Designing a minibinder against ribosomal protein L29

A methionine sits amid the lysines and arginines of a long helical surface on the target, 50S ribosomal protein L29 from Desulfobacterales. The starting binder has 85 residues and lays two helices along this surface. Nothing here is measured; every structure and outcome is predicted.

Target sequence: MNLKAKVYEQMHKQAAQDDLTARMGLLQERGASEKDVQKDTLVRQLKATIRVSNRRLAAVAAMEQLNAQKAQNKVEKAAQAQANEPAPEKKSTKPKKEKKIREKKSK

Starting binder: SREDRIDEIEDKIDDIIDQISDYNFFYEMTKEQIQYNKNELKQDPGDEDSKEVLEKLYQMLKQYKKKRKEVKKELKKYRKLLINQ

Predicted structure:
Amino acid sequence: MNLKAKVYEQMHKQAAQDDLTARMGLLQERGASEKDVQKDTLVRQLKATIRVSNRRLAAVAAMEQLNAQKAQNKVEKAAQAQANEPAPEKKSTKPKKEKKIREKKSK
Amino acid sequence: SREDRIDEIEDKIDDIIDQISDYNFFYEMTKEQIQYNKNELKQDPGDEDSKEVLEKLYQMLKQYKKKRKEVKKELKKYRKLLINQ
């Protein structure tokens, strides 16, 4: 599942939510009771659409979590490998300290 | 009312049908991800991250298949309930 498919499903859900709000408001404006609003065919269909979108987005999120963990693991392994590489030779001054001490205080 | 009960059962049946469609979609999505990670592992057999993700993907595939079977049993149950109204 790619980012475009996720964004499309989010927009589809949002449109259905907006349509649901508008439909319920229209019915209330016309004097429909709460029972009549909940029984309205279009209200029921829009709620069903939102339910489907929610289930699909949850599955996409689970897949994204797996992919994100894989990518993070690779970043951490690369950083750890880079940190463990010997420093490039600085021809300057302090190669391996044979005199102890000291080495590690300097950093 | 009886009409209200029939409507509720029909809505539940419609939701169950939507769930079957969703689990079919999730199953296919998971198969695609399995194939992708298999191909990465072929190109780099030492890729432990792809191997770990594959294990989780196979578990997800098994769960979606199981949930689909459960929801299909639920469909039969609610269709019988509707007939008895």

Each round changes the baseline, the best binder so far, and only improvements are carried forward.

1. Problem: Should I prioritize Asp15→Gly when choosing which binders to make? Solution: No, predicted binding falls. Asp15, on the binder's first helix, forms salt bridges with target Arg51 and Arg55. Glycine makes no lasting contact, and binder Asp18 also leaves target Val52. Losing the charge pairing probably hurts, as may glycine's flexibility in a helix.

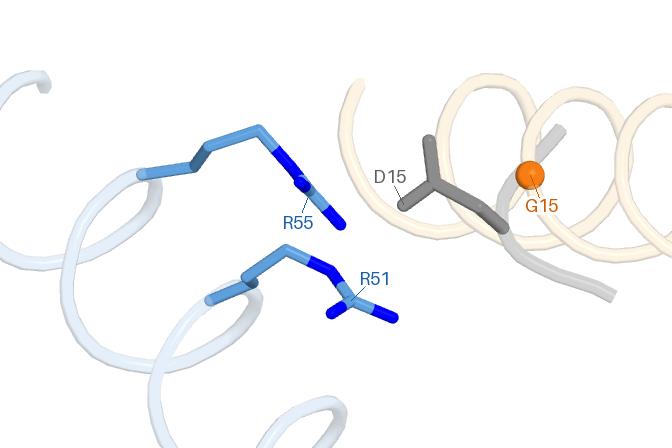
Asp15→Gly near target Arg51 and Arg55, with the old side chain gray, the new orange and target residues blue. Each close-up shows one of several predicted models, with close polar atoms joined by dashes; a bond that most other predictions lack is treated as absent in the text.

2. Problem: Does the Asp22→Gly variant hold the target more tightly? Solution: Seemingly not; its modelled grip loosens. Further along the first helix, Asp22 pairs with target Arg55 and Arg56, whereas glycine only grazes Arg55. Salt bridges rearrange elsewhere, apparently without making up the loss.

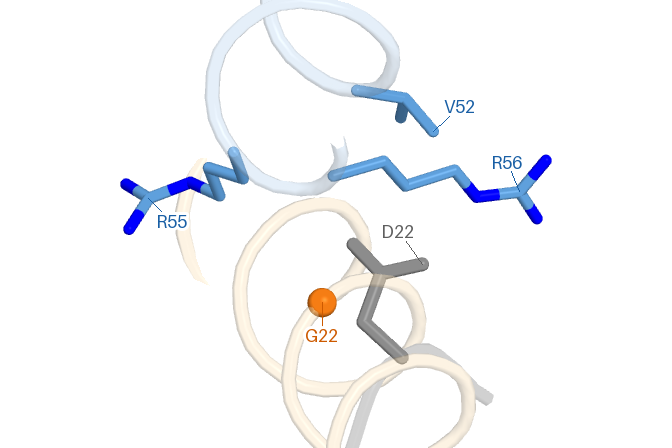
Asp22→Gly near target Val52, Arg55 and Arg56.

3. Problem: Does Met29→Trp leave affinity intact? Solution: No, predicted affinity drops sharply. The first helix's flexible Met29 nestles against target Met1, Ala59 and Met63. Tryptophan may be too bulky for this nonpolar patch, but the variant has no reliable modelled placement to confirm that.

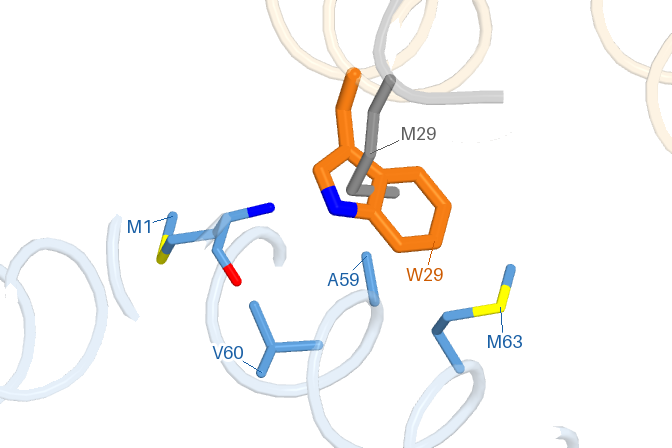
Met29→Trp near target Met1, Ala59, Val60 and Met63.

4. Problem: Is Asp15→Glu + Met29→Arg + Asp49→Glu likely to gain or lose affinity? Solution: It is predicted to lose affinity. Glu15 gives up the bridges to target Arg51 and Arg55, and Arg29 leaves the methionine patch for target Ala5. On the second helix, Glu49 keeps the bridge to target Lys77 and packs more widely. The first two changes look more costly, though none is isolated.

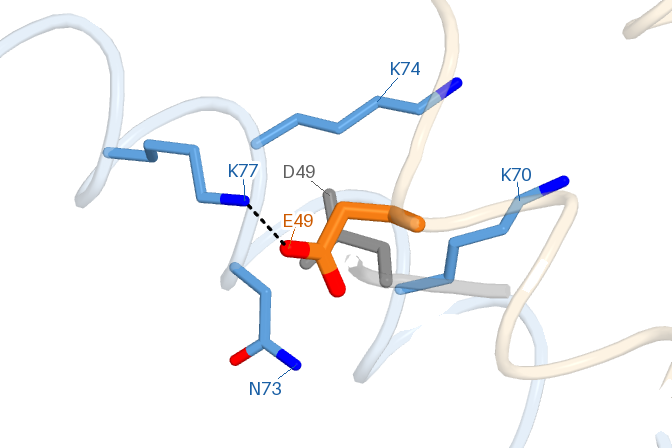
Asp49→Glu near target Lys70, Asn73, Lys74 and Lys77.

5. Problem: Should I prioritize Asp22→Glu? Solution: No, computed binding falls steeply. Glutamate still pairs with target Arg55 but loses Arg56. The charge is the same, so aspartate's shorter reach probably fits this arginine pair better. The contacts do not explain why the penalty exceeds glycine's.

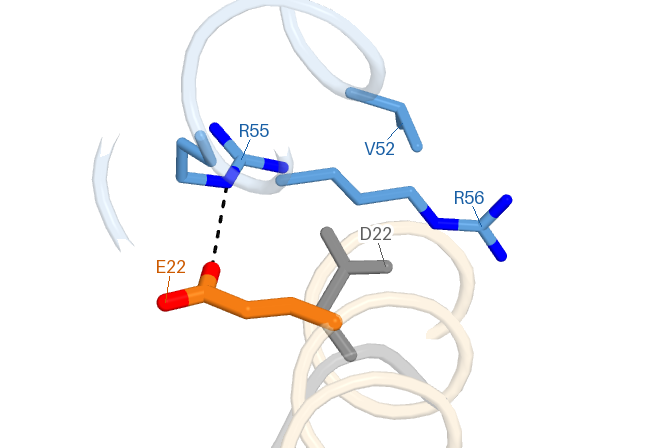
Asp22→Glu near target Val52, Arg55 and Arg56.

6. Problem: Does Gln33→Asn + Gln43→Ala + Ser50→Thr give a tighter hold? Solution: Seemingly yes; the predicted grip tightens, and this becomes the baseline. Asn33 still rests on target Met63, and binder position 43 has no stable contact before or after. Thr50 trades a hydrogen bond to target Lys70 for glancing contact with Lys70 and Lys74, while binder Asp4 loses target Lys35. These contacts do not explain the gain, and no single change can be credited.

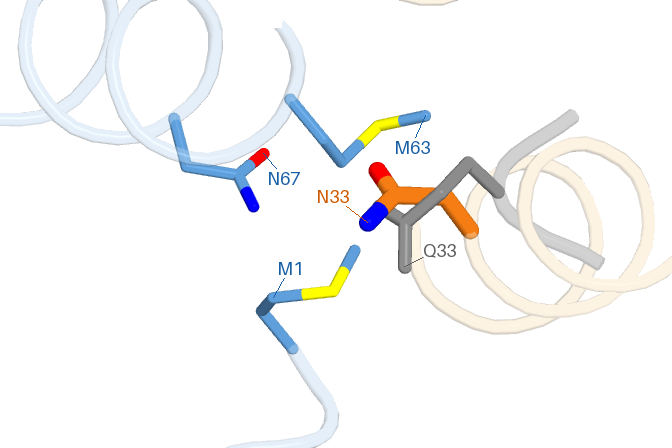
Gln33→Asn near target Met1, Met63 and Asn67.

7. Problem: Does Glu40→Arg leave affinity intact? Solution: No, predicted affinity drops heavily. Late in the first helix, a salt bridge to target Lys70 gives way to two positive charges side by side. Binder Asp47 and Asp49 also lose contacts with target Lys74. Repulsion is the likely cause.

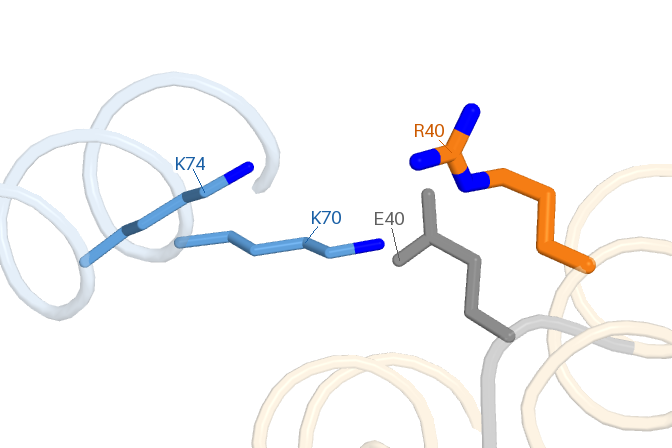
Glu40→Arg near target Lys70 and Lys74.

8. Problem: Is Asp4→Asn + Phe25→Gln + Glu40→Trp likely to gain or lose affinity? Solution: Likely neither; predicted affinity holds, and the baseline stays. Salt bridges to target Lys39 and Lys70 and packing against target Arg56 fade to light touches. Possibly in compensation, binder Asp49 gains a bridge to target Lys74, and binder Thr50 a hydrogen bond to target Lys70. This suggests that the previous round suffers more from added positive charge than from a missing acid.

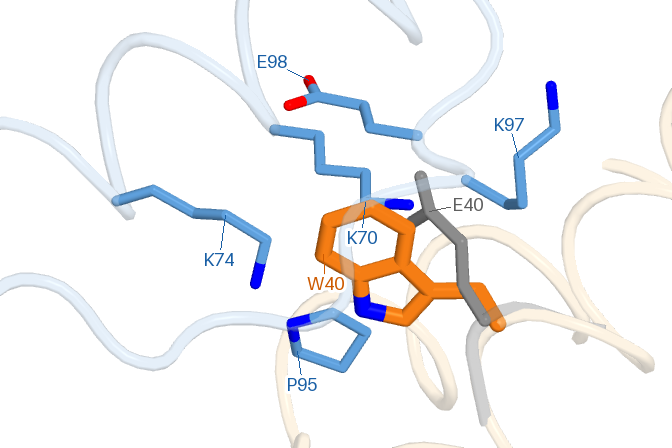
Glu40→Trp near target Lys70 and Lys74, with the old binder laid onto the new pose.

9. Problem: Should I prioritize Asp15→Tyr + Asn33→Asp + Tyr64→Asp? Solution: No, predicted binding falls sharply. Tyr15 merely brushes target Arg51 and Arg55, and Asp64 loses the second helix's faint contact with target Ala59. Asp33 stays against target Met63 and adds a hydrogen bond to target Asn67. The lost arginine bridges are a plausible cause, as in round 1, but the changes are not separated here.

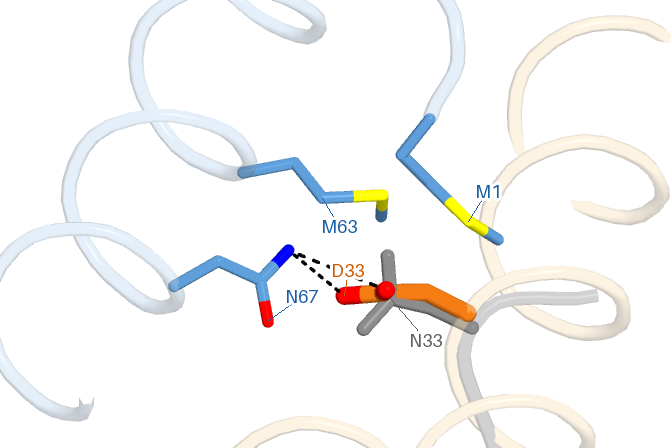
Asn33→Asp near target Met1, Met63 and Asn67.

10. Problem: Does the binder hold on more tightly with Lys56→Arg? Solution: Seemingly not; its modelled grip stays similar, so lysine remains. Either side chain reaches from the second helix to target Leu66, probably using its hydrocarbon stem. A new contact between binder Phe25 and target Ala5 brings no evident benefit.

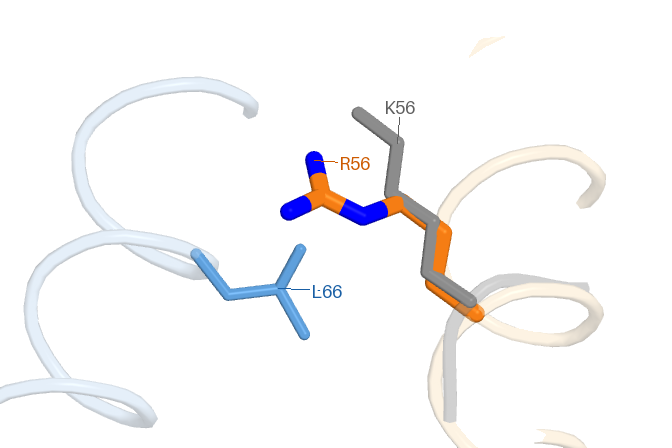
Binder Lys56→Arg near target Leu66.

11. Problem: Does Asp22→Met + Asn37→Gln + Thr50→Trp leave affinity intact? Solution: No, expected affinity drops greatly. In the baseline, Asp22 bridges target Arg55 and Arg56, Asn37 hydrogen-bonds to target Lys70, and Thr50 skims target Lys70 and Lys74. The variant cannot be placed reliably, so its contacts are unknown. Removing Asp22 is a reasonable suspect, given earlier rounds.

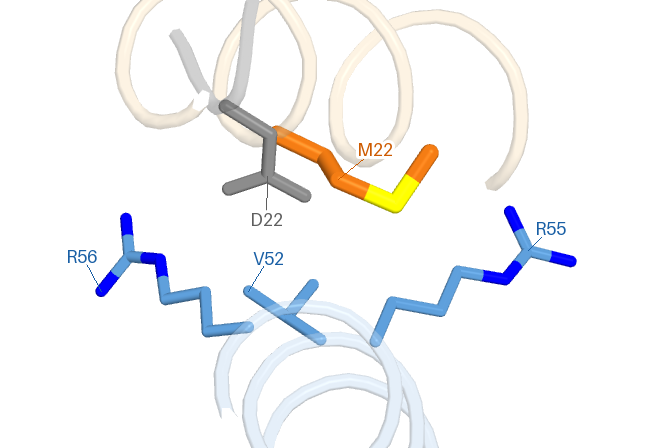
Asp22→Met near target Val52, Arg55 and Arg56.

12. Problem: Is Asp4→Glu + Phe25→Ser + Asp49→Trp likely to gain or lose affinity? Solution: A loss is predicted. Glu4 shifts a salt bridge from target Lys39 to Lys35, and little Ser25 no longer reaches target Arg56. Trp49 lies against target Asn73 and Lys74 but cannot pair with Lys77. Lost packing or lost charge pairing could each contribute.

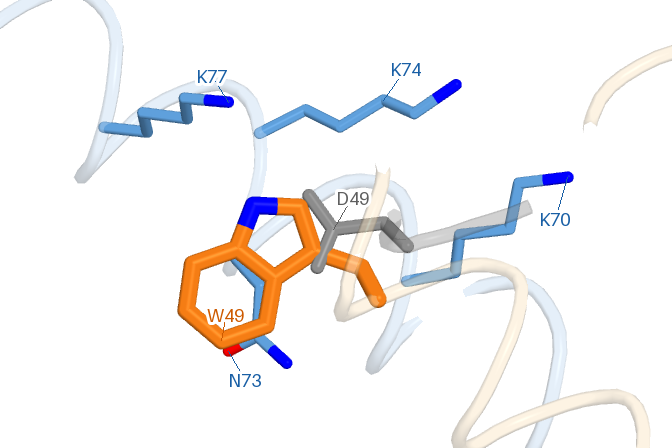
Asp49→Trp near target Lys70, Asn73, Lys74 and Lys77.

13. Problem: Should I prioritize Asn37→Thr? Solution: No, computed binding falls. The first helix loses its hydrogen bond to target Lys70, perhaps because threonine is too short to reach. Binder Ser21 and Met29 also lose contacts with target Arg56 and Val60, respectively.

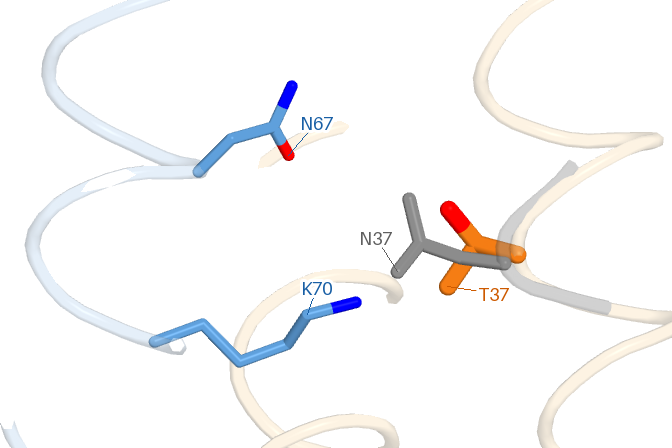
Asn37→Thr near target Asn67 and Lys70.

14. Problem: Does Asn33→Asp alone give a tighter hold? Solution: Seemingly yes; the predicted grip strengthens, making this the baseline. Both residues lean on target Met63, so the contacts do not explain the gain. An acid of similar shape may simply suit this positively charged surface. The loss in round 9 therefore probably involves its other changes.

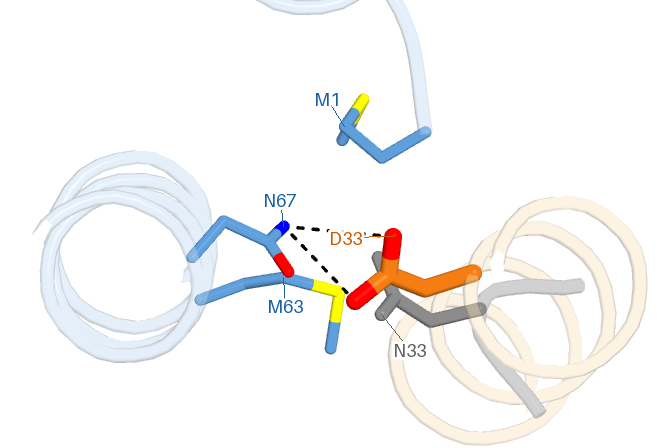
Asn33→Asp near target Met1, Met63 and Asn67.

15. Problem: Does Asp22→Val + Asp33→Asn + Asn37→Gln leave affinity intact? Solution: No, predicted affinity drops steeply. Val22 touches target Arg55 but forms no salt bridges, and binder Phe26 slips off target Arg55 and Arg56. Asn33 and Gln37 both gain hydrogen bonds to target Asn67, which apparently cannot offset the removal of two useful acids.

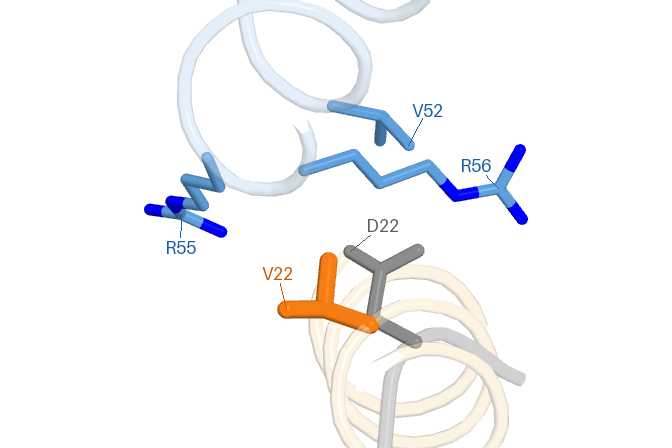
Asp22→Val near target Val52, Arg55 and Arg56.

16. Problem: Is Asn37→Gln alone likely to gain or lose affinity? Solution: Likely neither; computed affinity holds, and the baseline stays. The longer amide keeps the hydrogen bond to target Lys70 and adds one to target Asn67, without clear benefit. This points to the accompanying changes as the likelier trouble in rounds 11 and 15.

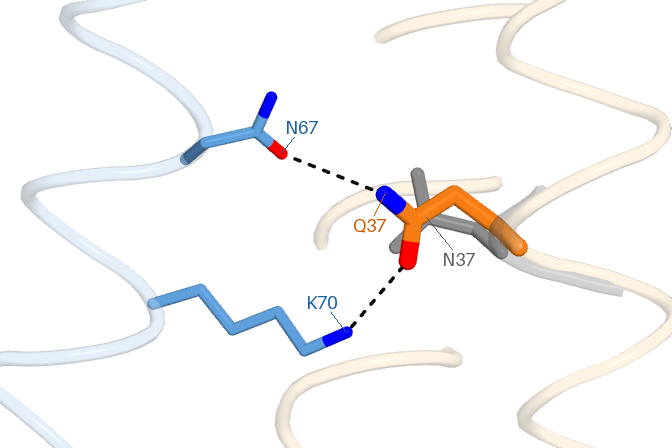
Asn37→Gln near target Asn67 and Lys70.

The best design overall comes from round 14. It differs from the start by Gln33→Asp + Gln43→Ala + Ser50→Thr and is predicted to bind better, with a confidently modelled interface.

Final binder: SREDRIDEIEDKIDDIIDQISDYNFFYEMTKEDIQYNKNELKADPGDEDTKEVLEKLYQMLKQYKKKRKEVKKELKKYRKLLINQ

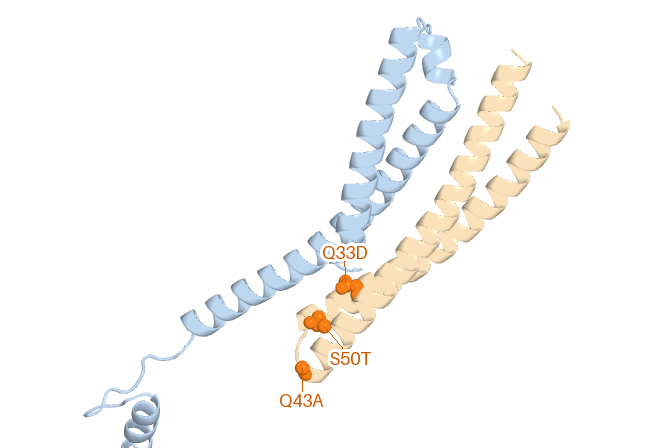
The final complex, with the target pale blue, the binder pale orange and side chains that differ from the start as orange spheres.

The predictions favor an acidic binder face around a nonpolar center. On the binder, they favor aspartate at 15 for target Arg51 and Arg55, and at 22 for target Arg55 and Arg56. They prefer flexible methionine at 29, against target Ala59, Val60 and Met63, with aspartate over asparagine at 33 and either amide at 37 for target Lys70. Binder Glu40, Asp47 and Asp49 meet the target's lysines, while binder position 56 accepts lysine or arginine. Binder Phe26, Val53 and Leu57 add packing, though no round tests them.

The predictions argue against removing the acid at binder position 15, replacing Asp22 even with glutamate, placing tryptophan at 29 or threonine at 37, and setting a positive charge at 40 beside target Lys70.